A nanobody against an AbiEi family antitoxin domain

The target was the type IV toxin-antitoxin system AbiEi family antitoxin domain-containing protein from a Verrucomicrobiota bacterium.

Target sequence: MTLLKKSALKNQTRLFTVASSQGGYFTAKQAENAGFIRTNHAYHVRVGNWERQHPGIFRLAYYPFPSRSDLILWSLWSRDHNDVPRGIYSHQSALSIYDLSNLMPSKLHMTVPWKFRKGSKIPPVLRLHFSDLQPSEIEERDGYQVTRPMKTILDLIEAKEISNGQVSQALHEARTRGLVTEKEIQKNHIQLAPFLF

Starting nanobody, numbered sequentially along the chain: QVQLVESGGGLAKPGGSLRLSCVATGTFIKILVMGWYRQAPGKDRELVAEITRGGTTTYADSVKGRFTISRDDAKNAVYLQMSDLKSEDTAVYYCNIHLVLEEDGPLYNKDYWGQGTRVTVSS

Structure prediction before any mutation:
Amino acid sequence: MTLLKKSALKNQTRLFTVASSQGGYFTAKQAENAGFIRTNHAYHVRVGNWERQHPGIFRLAYYPFPSRSDLILWSLWSRDHNDVPRGIYSHQSALSIYDLSNLMPSKLHMTVPWKFRKGSKIPPVLRLHFSDLQPSEIEERDGYQVTRPMKTILDLIEAKEISNGQVSQALHEARTRGLVTEKEIQKNHIQLAPFLF
Amino acid sequence: QVQLVESGGGLAKPGGSLRLSCVATGTFIKILVMGWYRQAPGKDRELVAEITRGGTTTYADSVKGRFTISRDDAKNAVYLQMSDLKSEDTAVYYCNIHLVLEEDGPLYNKDYWGQGTRVTVSS
Repeated sequence: MTLLKKSALKNQTRLFTVASSQGGYFTAKQAENAGFIRTNHAYHVRVGNWERQHPGIFRLAYYPFPSRSDLILWSLWSRDHNDVPRGIYSHQSALSIYDLSNLMPSKLHMTVPWKFRKGSKIPPVLRLHFSDLQPSEIEERDGYQVTRPMKTILDLIEAKEISNGQVSQALHEARTRGLVTEKEIQKNHIQLAPFLF
Repeated sequence: QVQLVESGGGLAKPGGSLRLSCVATGTFIKILVMGWYRQAPGKDRELVAEITRGGTTTYADSVKGRFTISRDDAKNAVYLQMSDLKSEDTAVYYCNIHLVLEEDGPLYNKDYWGQGTRVTVSS
């Protein structure tokens, strides 16, 4: 194996390692860090090695799609200048992620920091909420983040985008499954009281 | 489409006070962050103070305790109350507003800047 072929194999291995942790998705910066120079990215798309999913976001061709691969894609869209995802799924989308509702939201609900900035249009699939979330309010998942169940319920109460009955049903289900604790419920009693029946 | 109108600058003596105002006009959905930056001759533009829609304030160390930022969302306005002014406060002060708007269908979040208002502090 020539030195050039050994180098290309190392680049492909590094890219596969990154992509396999993200459902086959990767960013242009991640590809560069793996050794794929920017001027060659269009070539890899053209010859069918990669599939472009959004500007600056690709997938390895033929990589199996995991369930909810859309959550990984739009988390990567929310990356800042350091290539760090800033979007955290919340509200109706967090309910779907936890299986706390039969609602079929028409958009992916994502919370971003107050100072979140993108120069381009907000993708129509996204419903952005603006807030600076505390680390204790966030749950890590494979390739994305979501608000923890108690925060999700409190967000829905504040936003008033779903009915009180839907909030109560989600709260009851979360309580029954142990996703929220009695201590958490007591701590938030004032806000939760109208929904506890 | 969005215009920022600044006022309240001028000449002050050391120890004096000024109140800067900035009003956003035009078509937009909501203002997320409002703030004031300043640029003295020969220096880079720097943050003076900012306030989020949620009410969180941030101040530069050089103005803490002397300047107060506030906002009035009903008027789409941000204010900077400057007290105990010093010669090093001399600068052009710029309003900055980060907001959400709809433009030909899609939503955007964009920054807008005022033209600047001069503040001079001299004896």

Every structure and binding outcome described here was predicted by computation rather than measured.

The first step changed the nanobody's Pro106 to Gly, in CDR3. This substitution came up as a possible affinity gain over the starting design. Proline had rested against the target's Lys121, whereas glycine hardly reached it, so the contacts did not explain the gain. Proline's ring restricts the backbone, and removing it may have let the loop settle more comfortably. Gly106 was carried forward.

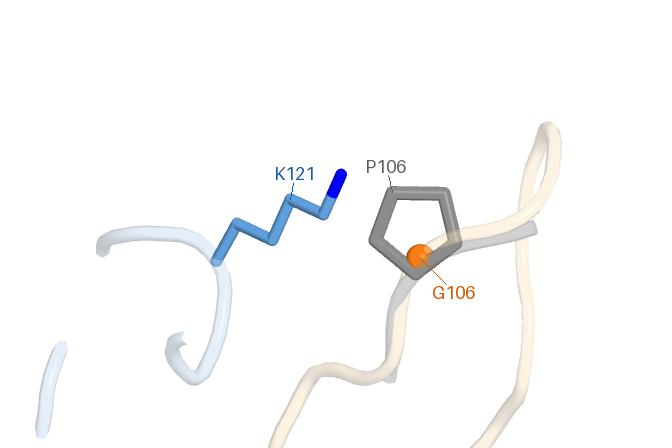
Pro106 to Gly beside the target's Lys121, with the old side chain in gray, the new one in orange and target residues in blue. Here and below, any dashes link polar atoms that lie close in one sampled model; some don't hold up in repeat predictions, and the text doesn't count them.

The second step made two substitutions in CDR3, His98 to Phe and Asn109 to Pro. For binding to the target, the pair was predicted to be detrimental. Both original residues had formed hydrogen bonds to the backbone of the target's Phe116. Phe98 still lay against the target's Arg117, and Pro109 met its Ile122, but neither side chain could donate a hydrogen bond. The nanobody's Asp111 also stopped packing against Arg117. The lost bonds were a plausible cause, though the cost could not be divided between the substitutions. Neither was kept.

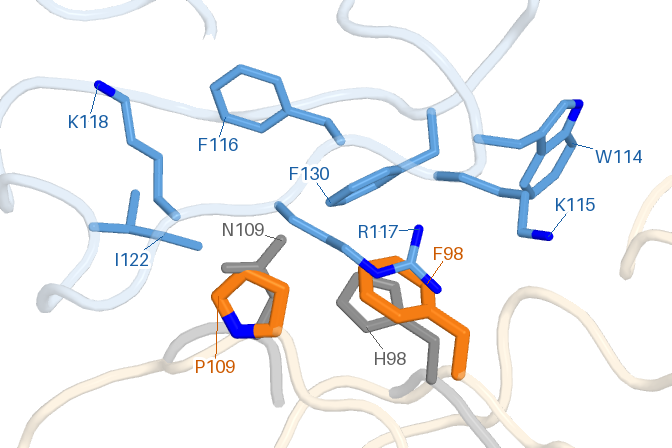
His98 to Phe and Asn109 to Pro, with target residues including Phe116, Arg117 and Ile122.

Step three changed Glu50 to Asp in CDR2 and Val100 to Tyr in CDR3. The predicted effect on binding, judged against the best design so far, was a large improvement. The shorter Asp50 gave up packing against the target's Lys115 but preserved the salt bridge to it. Valine had reached only the target's Phe130, while the larger tyrosine covered Ile122 as well, a sensible fit for an aromatic ring on a hydrophobic patch. Elsewhere, the nanobody's Val33 came against Lys115, and its Asn109 gained a hydrogen bond to the backbone of the target's Lys118. The credit belonged to the pair, and both were carried forward.

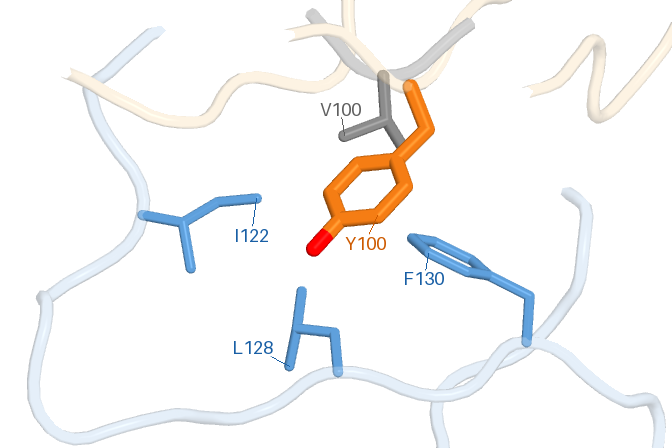
Val100 to Tyr, with the target's Ile122, Leu128 and Phe130.

Step four took Tyr100 to Ile, and this registered as a possible affinity loss. Isoleucine held on to the target's Phe130 but no longer reached Ile122, much like the original valine. Being hydrophobic was apparently not enough here, and the reach of the ring seemed to matter. Tyrosine stayed.

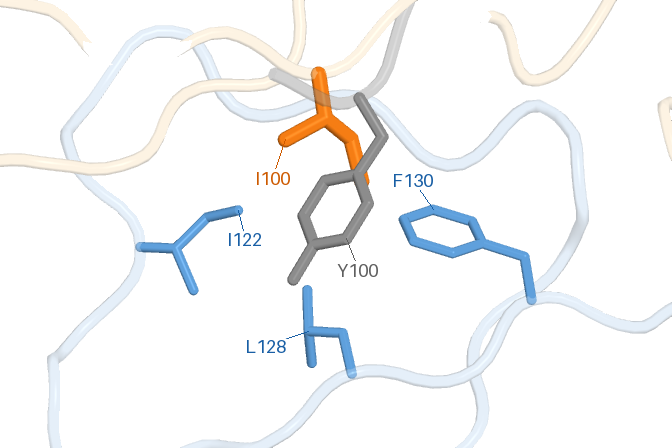
Tyr100 to Ile, with the target's Ile122, Leu128 and Phe130.

Step five changed Tyr100 to Glu. For binding, the model found this detrimental. Where tyrosine had covered the target's Ile122 and Phe130, glutamate made no lasting contact, as one might expect of a charge facing a nonpolar surface. The disturbance also spread through the nanobody: Val33 left the target's Lys115, and both His98 and Asn109 lost their hydrogen bonds to the backbone of its Phe116. The substitution was dropped.

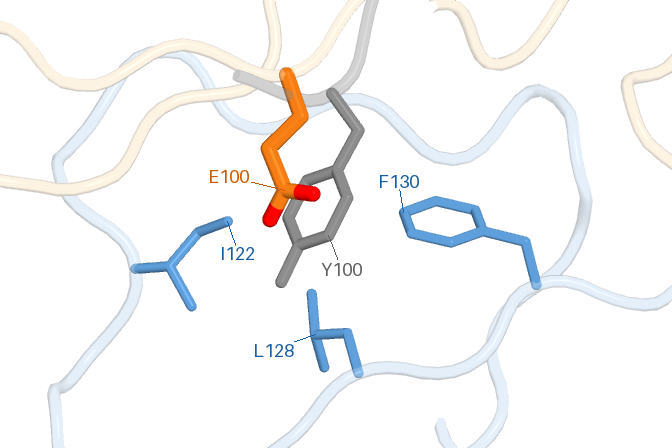
Tyr100 to Glu, with the target's Ile122, Leu128 and Phe130.

Step six moved along CDR3 and changed Tyr108 to Phe. Its effect on predicted binding was roughly neutral. Phenylalanine lay against the target's Ser120 and Lys121 just as tyrosine had, which suggested that the hydroxyl group contributed little. The best design so far kept Tyr108.

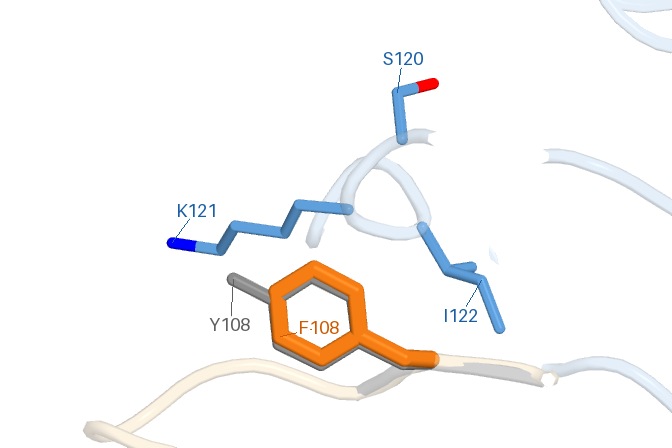
Tyr108 to Phe, with the target's Ser120, Lys121 and Ile122.

In step seven, Gly106 to Ala looked likely to leave predicted affinity about where it was. Alanine restored the packing against the target's Lys121 that glycine had largely given up. Think back to proline, which had made that contact too and fared worse than glycine. The contact itself seemed to count for little, and the earlier gain probably came from losing the proline ring. Gly106 remained.

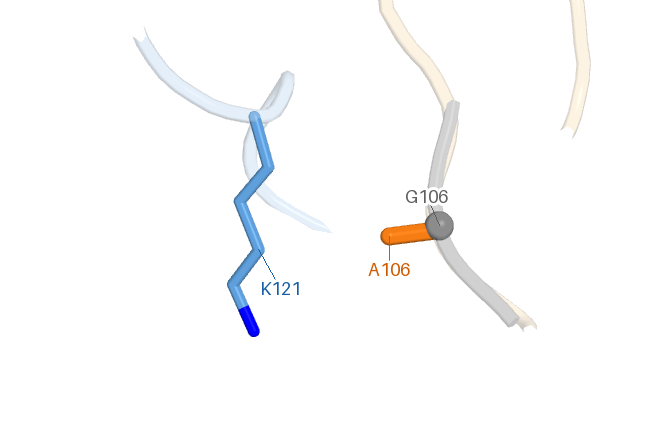
Gly106 to Ala beside the target's Lys121.

Step eight changed Tyr108 to Met, and for binding to the target it was computed to be about neutral. Methionine kept the contact with the target's Lys121 but lost the one with Ser120. The backbone of the nanobody's Asp104 gained a hydrogen bond to Lys121, while its Asn109 lost the bond to the target's Lys118. These shifts may have offset one another, and a ring did not appear essential at position 108. The best design so far was unchanged.

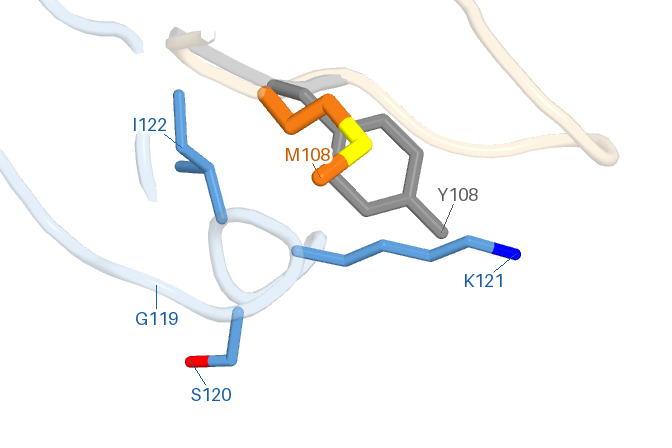
Tyr108 to Met, with the target's Gly119, Ser120, Lys121 and Ile122.

Step nine combined Thr52 to Val, in CDR2, with Tyr100 to Asn. The effect on modelled binding, against the best design so far, was a large reduction. Valine, similar in shape to threonine, still sat against the target's Trp114. The small, polar Asn100, however, lost the target's Phe130 and only grazed Ile122. The nanobody's Asn109 now touched Phe130 but lost its hydrogen bonds to the backbone of the target's Phe116 and Lys118. The other replacements of Tyr100 made asparagine the likelier cause, although Val52 was never tested alone. Both were discarded.

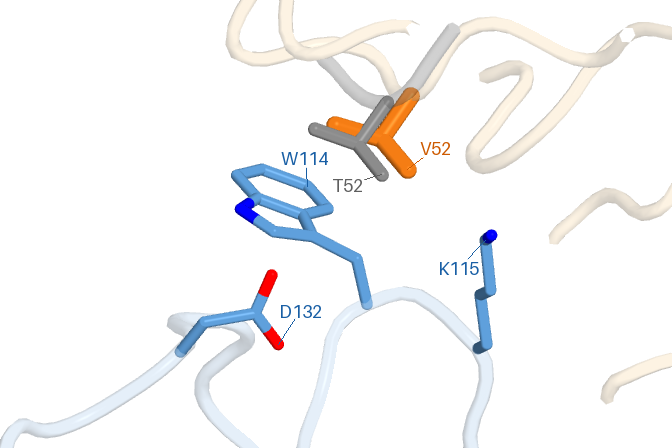
Thr52 to Val, with the target's Trp114, Lys115 and Asp132.

Step ten changed Asn109 to Trp and Asp111 to Val. Together they came out as making little difference to predicted affinity. Tryptophan kept a hydrogen bond to the backbone of the target's Phe116, lost the one to Lys118, and spread across the target's Trp77, Phe116, Arg117, Lys118, Ile122, Leu128 and Phe130. Val111 still touched Arg117 but, having no charge, could not keep the salt bridge. The nanobody's Val33 also left the target's Trp114, and its His98 lost the bond to Phe116. Extra packing may have been cancelled by these losses, and the pair was not adopted.

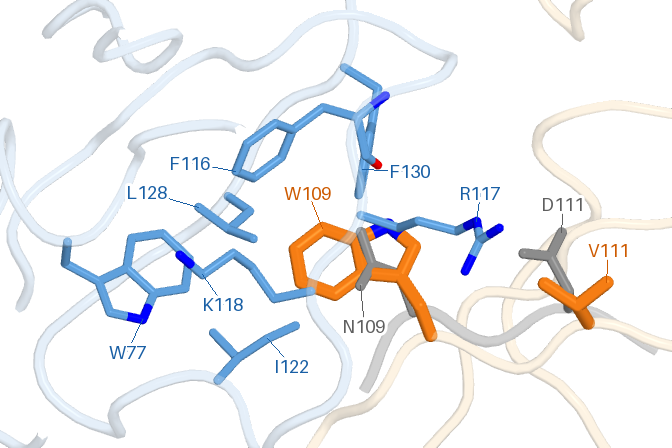
Asn109 to Trp and Asp111 to Val, with target residues including Phe116, Arg117, Leu128 and Phe130.

Step eleven changed Thr58 to Gln in CDR2, which was essentially neutral for predicted binding. Both side chains only brushed the target's Lys115, so the longer glutamine seemed to find nothing useful at this edge of the interface. Thr58 stayed.

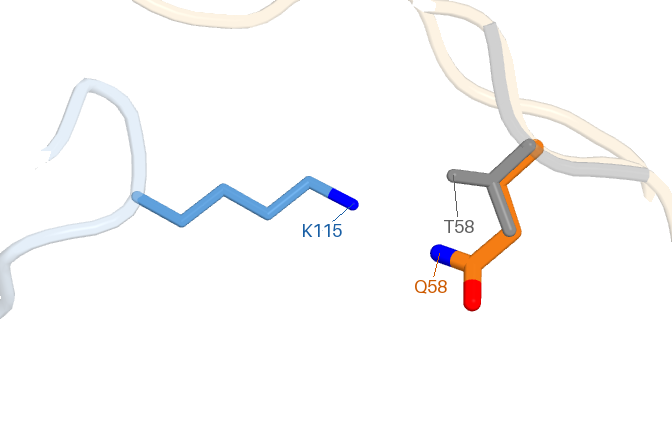
Thr58 to Gln beside the target's Lys115.

Step twelve changed Val33 to Arg in CDR1. The computed effect on binding was a large reduction. Valine had nestled against the target's Trp114 and Lys115, but with arginine the nanobody could not be placed reliably, so there were no new contacts to interpret. A long, positive side chain may have been both crowded and repelled near the target's Lys115 and Arg117. Val33 was retained.

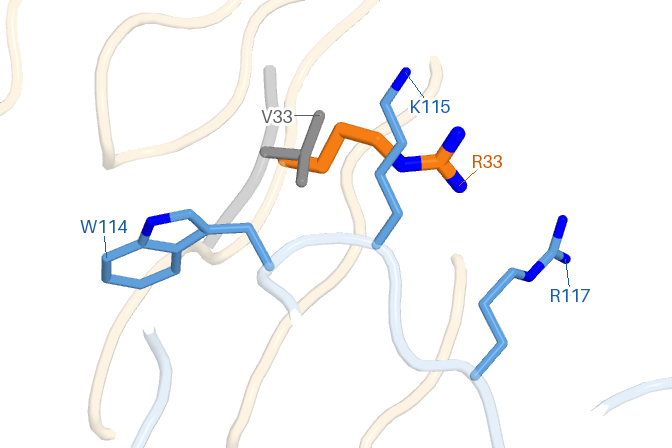
Val33 to Arg, with the target's Trp114, Lys115 and Arg117.

Step thirteen paired Arg53 to Glu, in CDR2, with Tyr108 to Leu. This raised the prospect of a large loss in predicted affinity. Glutamate lay against the target's Trp114, as arginine had, but reversed the charge beside that ring. Leucine left the target's Ser120 and Lys121 and scarcely reached Ile122. The backbones of the nanobody's Glu103 and Asp104 gained hydrogen bonds to Lys121, while its Asn109 lost the bond to the target's Lys118. Either the charge reversal or the lost packing could have been responsible, and neither substitution was kept.

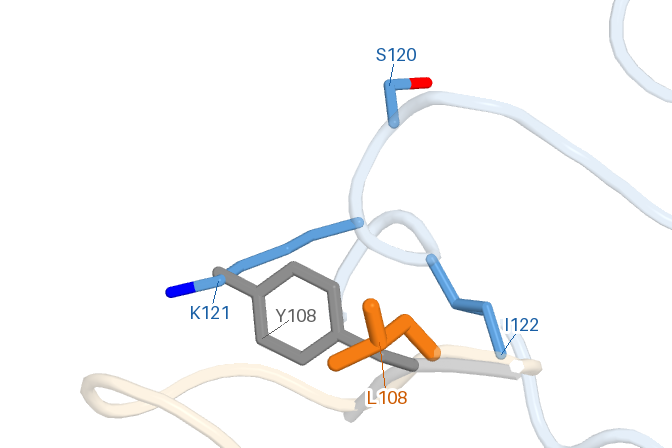
Tyr108 to Leu, with the target's Ser120, Lys121 and Ile122.

Step fourteen changed Val33 to Pro and Leu107 to Phe. For binding to the target, the combination was predicted to be strongly detrimental. Val33 had touched the target's Trp114 and Lys115, while Leu107 had packed against its Ile122 and formed a backbone-to-backbone hydrogen bond with it. The variant gave no trustworthy binding arrangement. Proline might have distorted the backbone, or phenylalanine might have been too bulky, but the two could not be separated. Both were dropped.

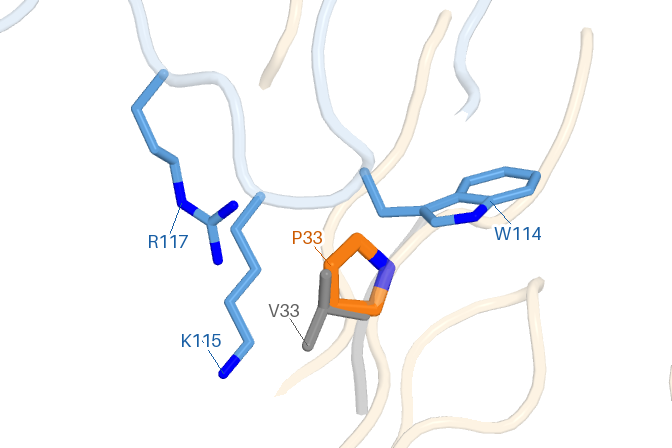
Val33 to Pro, with the target's Trp114, Lys115 and Arg117.

Step fifteen changed Arg53 to Gly and Asn109 to Phe. Judged against the best design so far, the predicted effect on binding was an improvement. Glycine all but gave up the contact with the target's Trp114, and the nanobody's Lys30 now lay against that ring. Phe109 traded asparagine's hydrogen bonds for broad packing on the target's Phe116, Arg117, Lys118, Ile122, Leu128 and Phe130, and the nanobody's Tyr100 shifted from Ile122 to Leu128. Unlike the tryptophan variant, this one kept the His98 hydrogen bond and the Asp111 salt bridge. Filling a largely nonpolar site while preserving those links may have helped, though Gly53 could also have contributed. Both were carried forward.

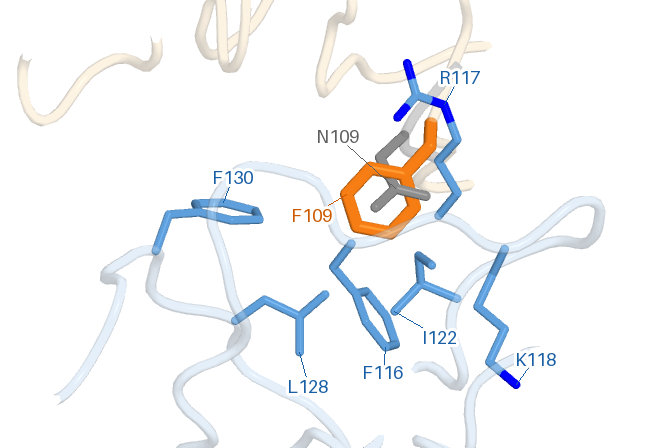
Asn109 to Phe, with the target's Phe116, Arg117, Lys118, Ile122, Leu128 and Phe130.

Step sixteen changed Gly53 to Arg and Phe109 to Gly, and the model marked a possible affinity loss. Arginine returned to the target's Trp114, and the nanobody's Lys30 left it. Gly109 only skimmed the target's Lys118 and Ile122, vacating the site the ring had filled. The nanobody's Tyr100 moved from Leu128 back to Ile122, its His98 lost the bond to Phe116, and its Thr58 gained one to the target's Lys115. This fitted a useful role for Phe109, but again both positions had changed together. Neither substitution was kept.

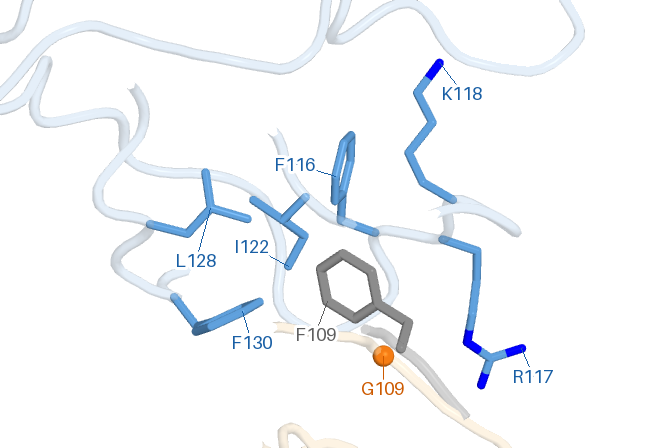
Phe109 to Gly, with the target's Phe116, Arg117, Lys118, Ile122, Leu128 and Phe130.

The best design overall was therefore the one from step fifteen, carrying Glu50 to Asp, Arg53 to Gly, Val100 to Tyr, Pro106 to Gly and Asn109 to Phe. It was predicted to bind far better than the starting nanobody, with a confidently modelled interface.

Final sequence: QVQLVESGGGLAKPGGSLRLSCVATGTFIKILVMGWYRQAPGKDRELVADITGGGTTTYADSVKGRFTISRDDAKNAVYLQMSDLKSEDTAVYYCNIHLYLEEDGGLYFKDYWGQGTRVTVSS

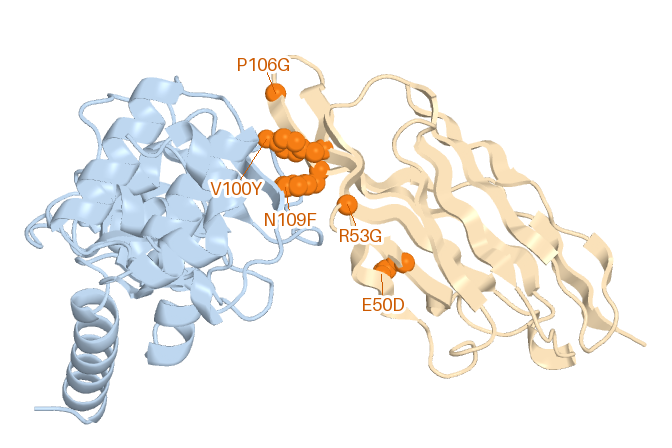
The whole final complex, with the target in pale blue, the nanobody in pale orange and the side chains that differ from the start as orange spheres.

So what did this target want from a binder? The predictions favored aromatic side chains over its hydrophobic patch of Ile122, Leu128 and Phe130, supplied by the nanobody's Tyr100 and Phe109. The evidence was firmest at position 100, where isoleucine and glutamate each fell short on their own. Around the target's Trp114, the favored design kept the compact Val33 and Thr52, with Lys30 and Leu32 also reaching Phe130. It answered the target's positive charges with acids, Asp50 for Lys115 and Asp111 for Arg117, and held the target's backbone through His98 at Phe116 and Leu107 at Ile122.

There was more freedom elsewhere in the nanobody: glycine or alanine at 106, tyrosine, phenylalanine or methionine at 108, and threonine or glutamine at 58. The predictions argued against proline at 106, arginine at 33, and short aliphatic or charged replacements for Tyr100. They also disfavored Phe98 with Pro109, Val52 with Asn100, Glu53 with Leu108, Pro33 with Phe107, and Arg53 with Gly109, though only as pairs. Above all, they favored covering the hydrophobic patch with rings while keeping the surrounding polar links intact.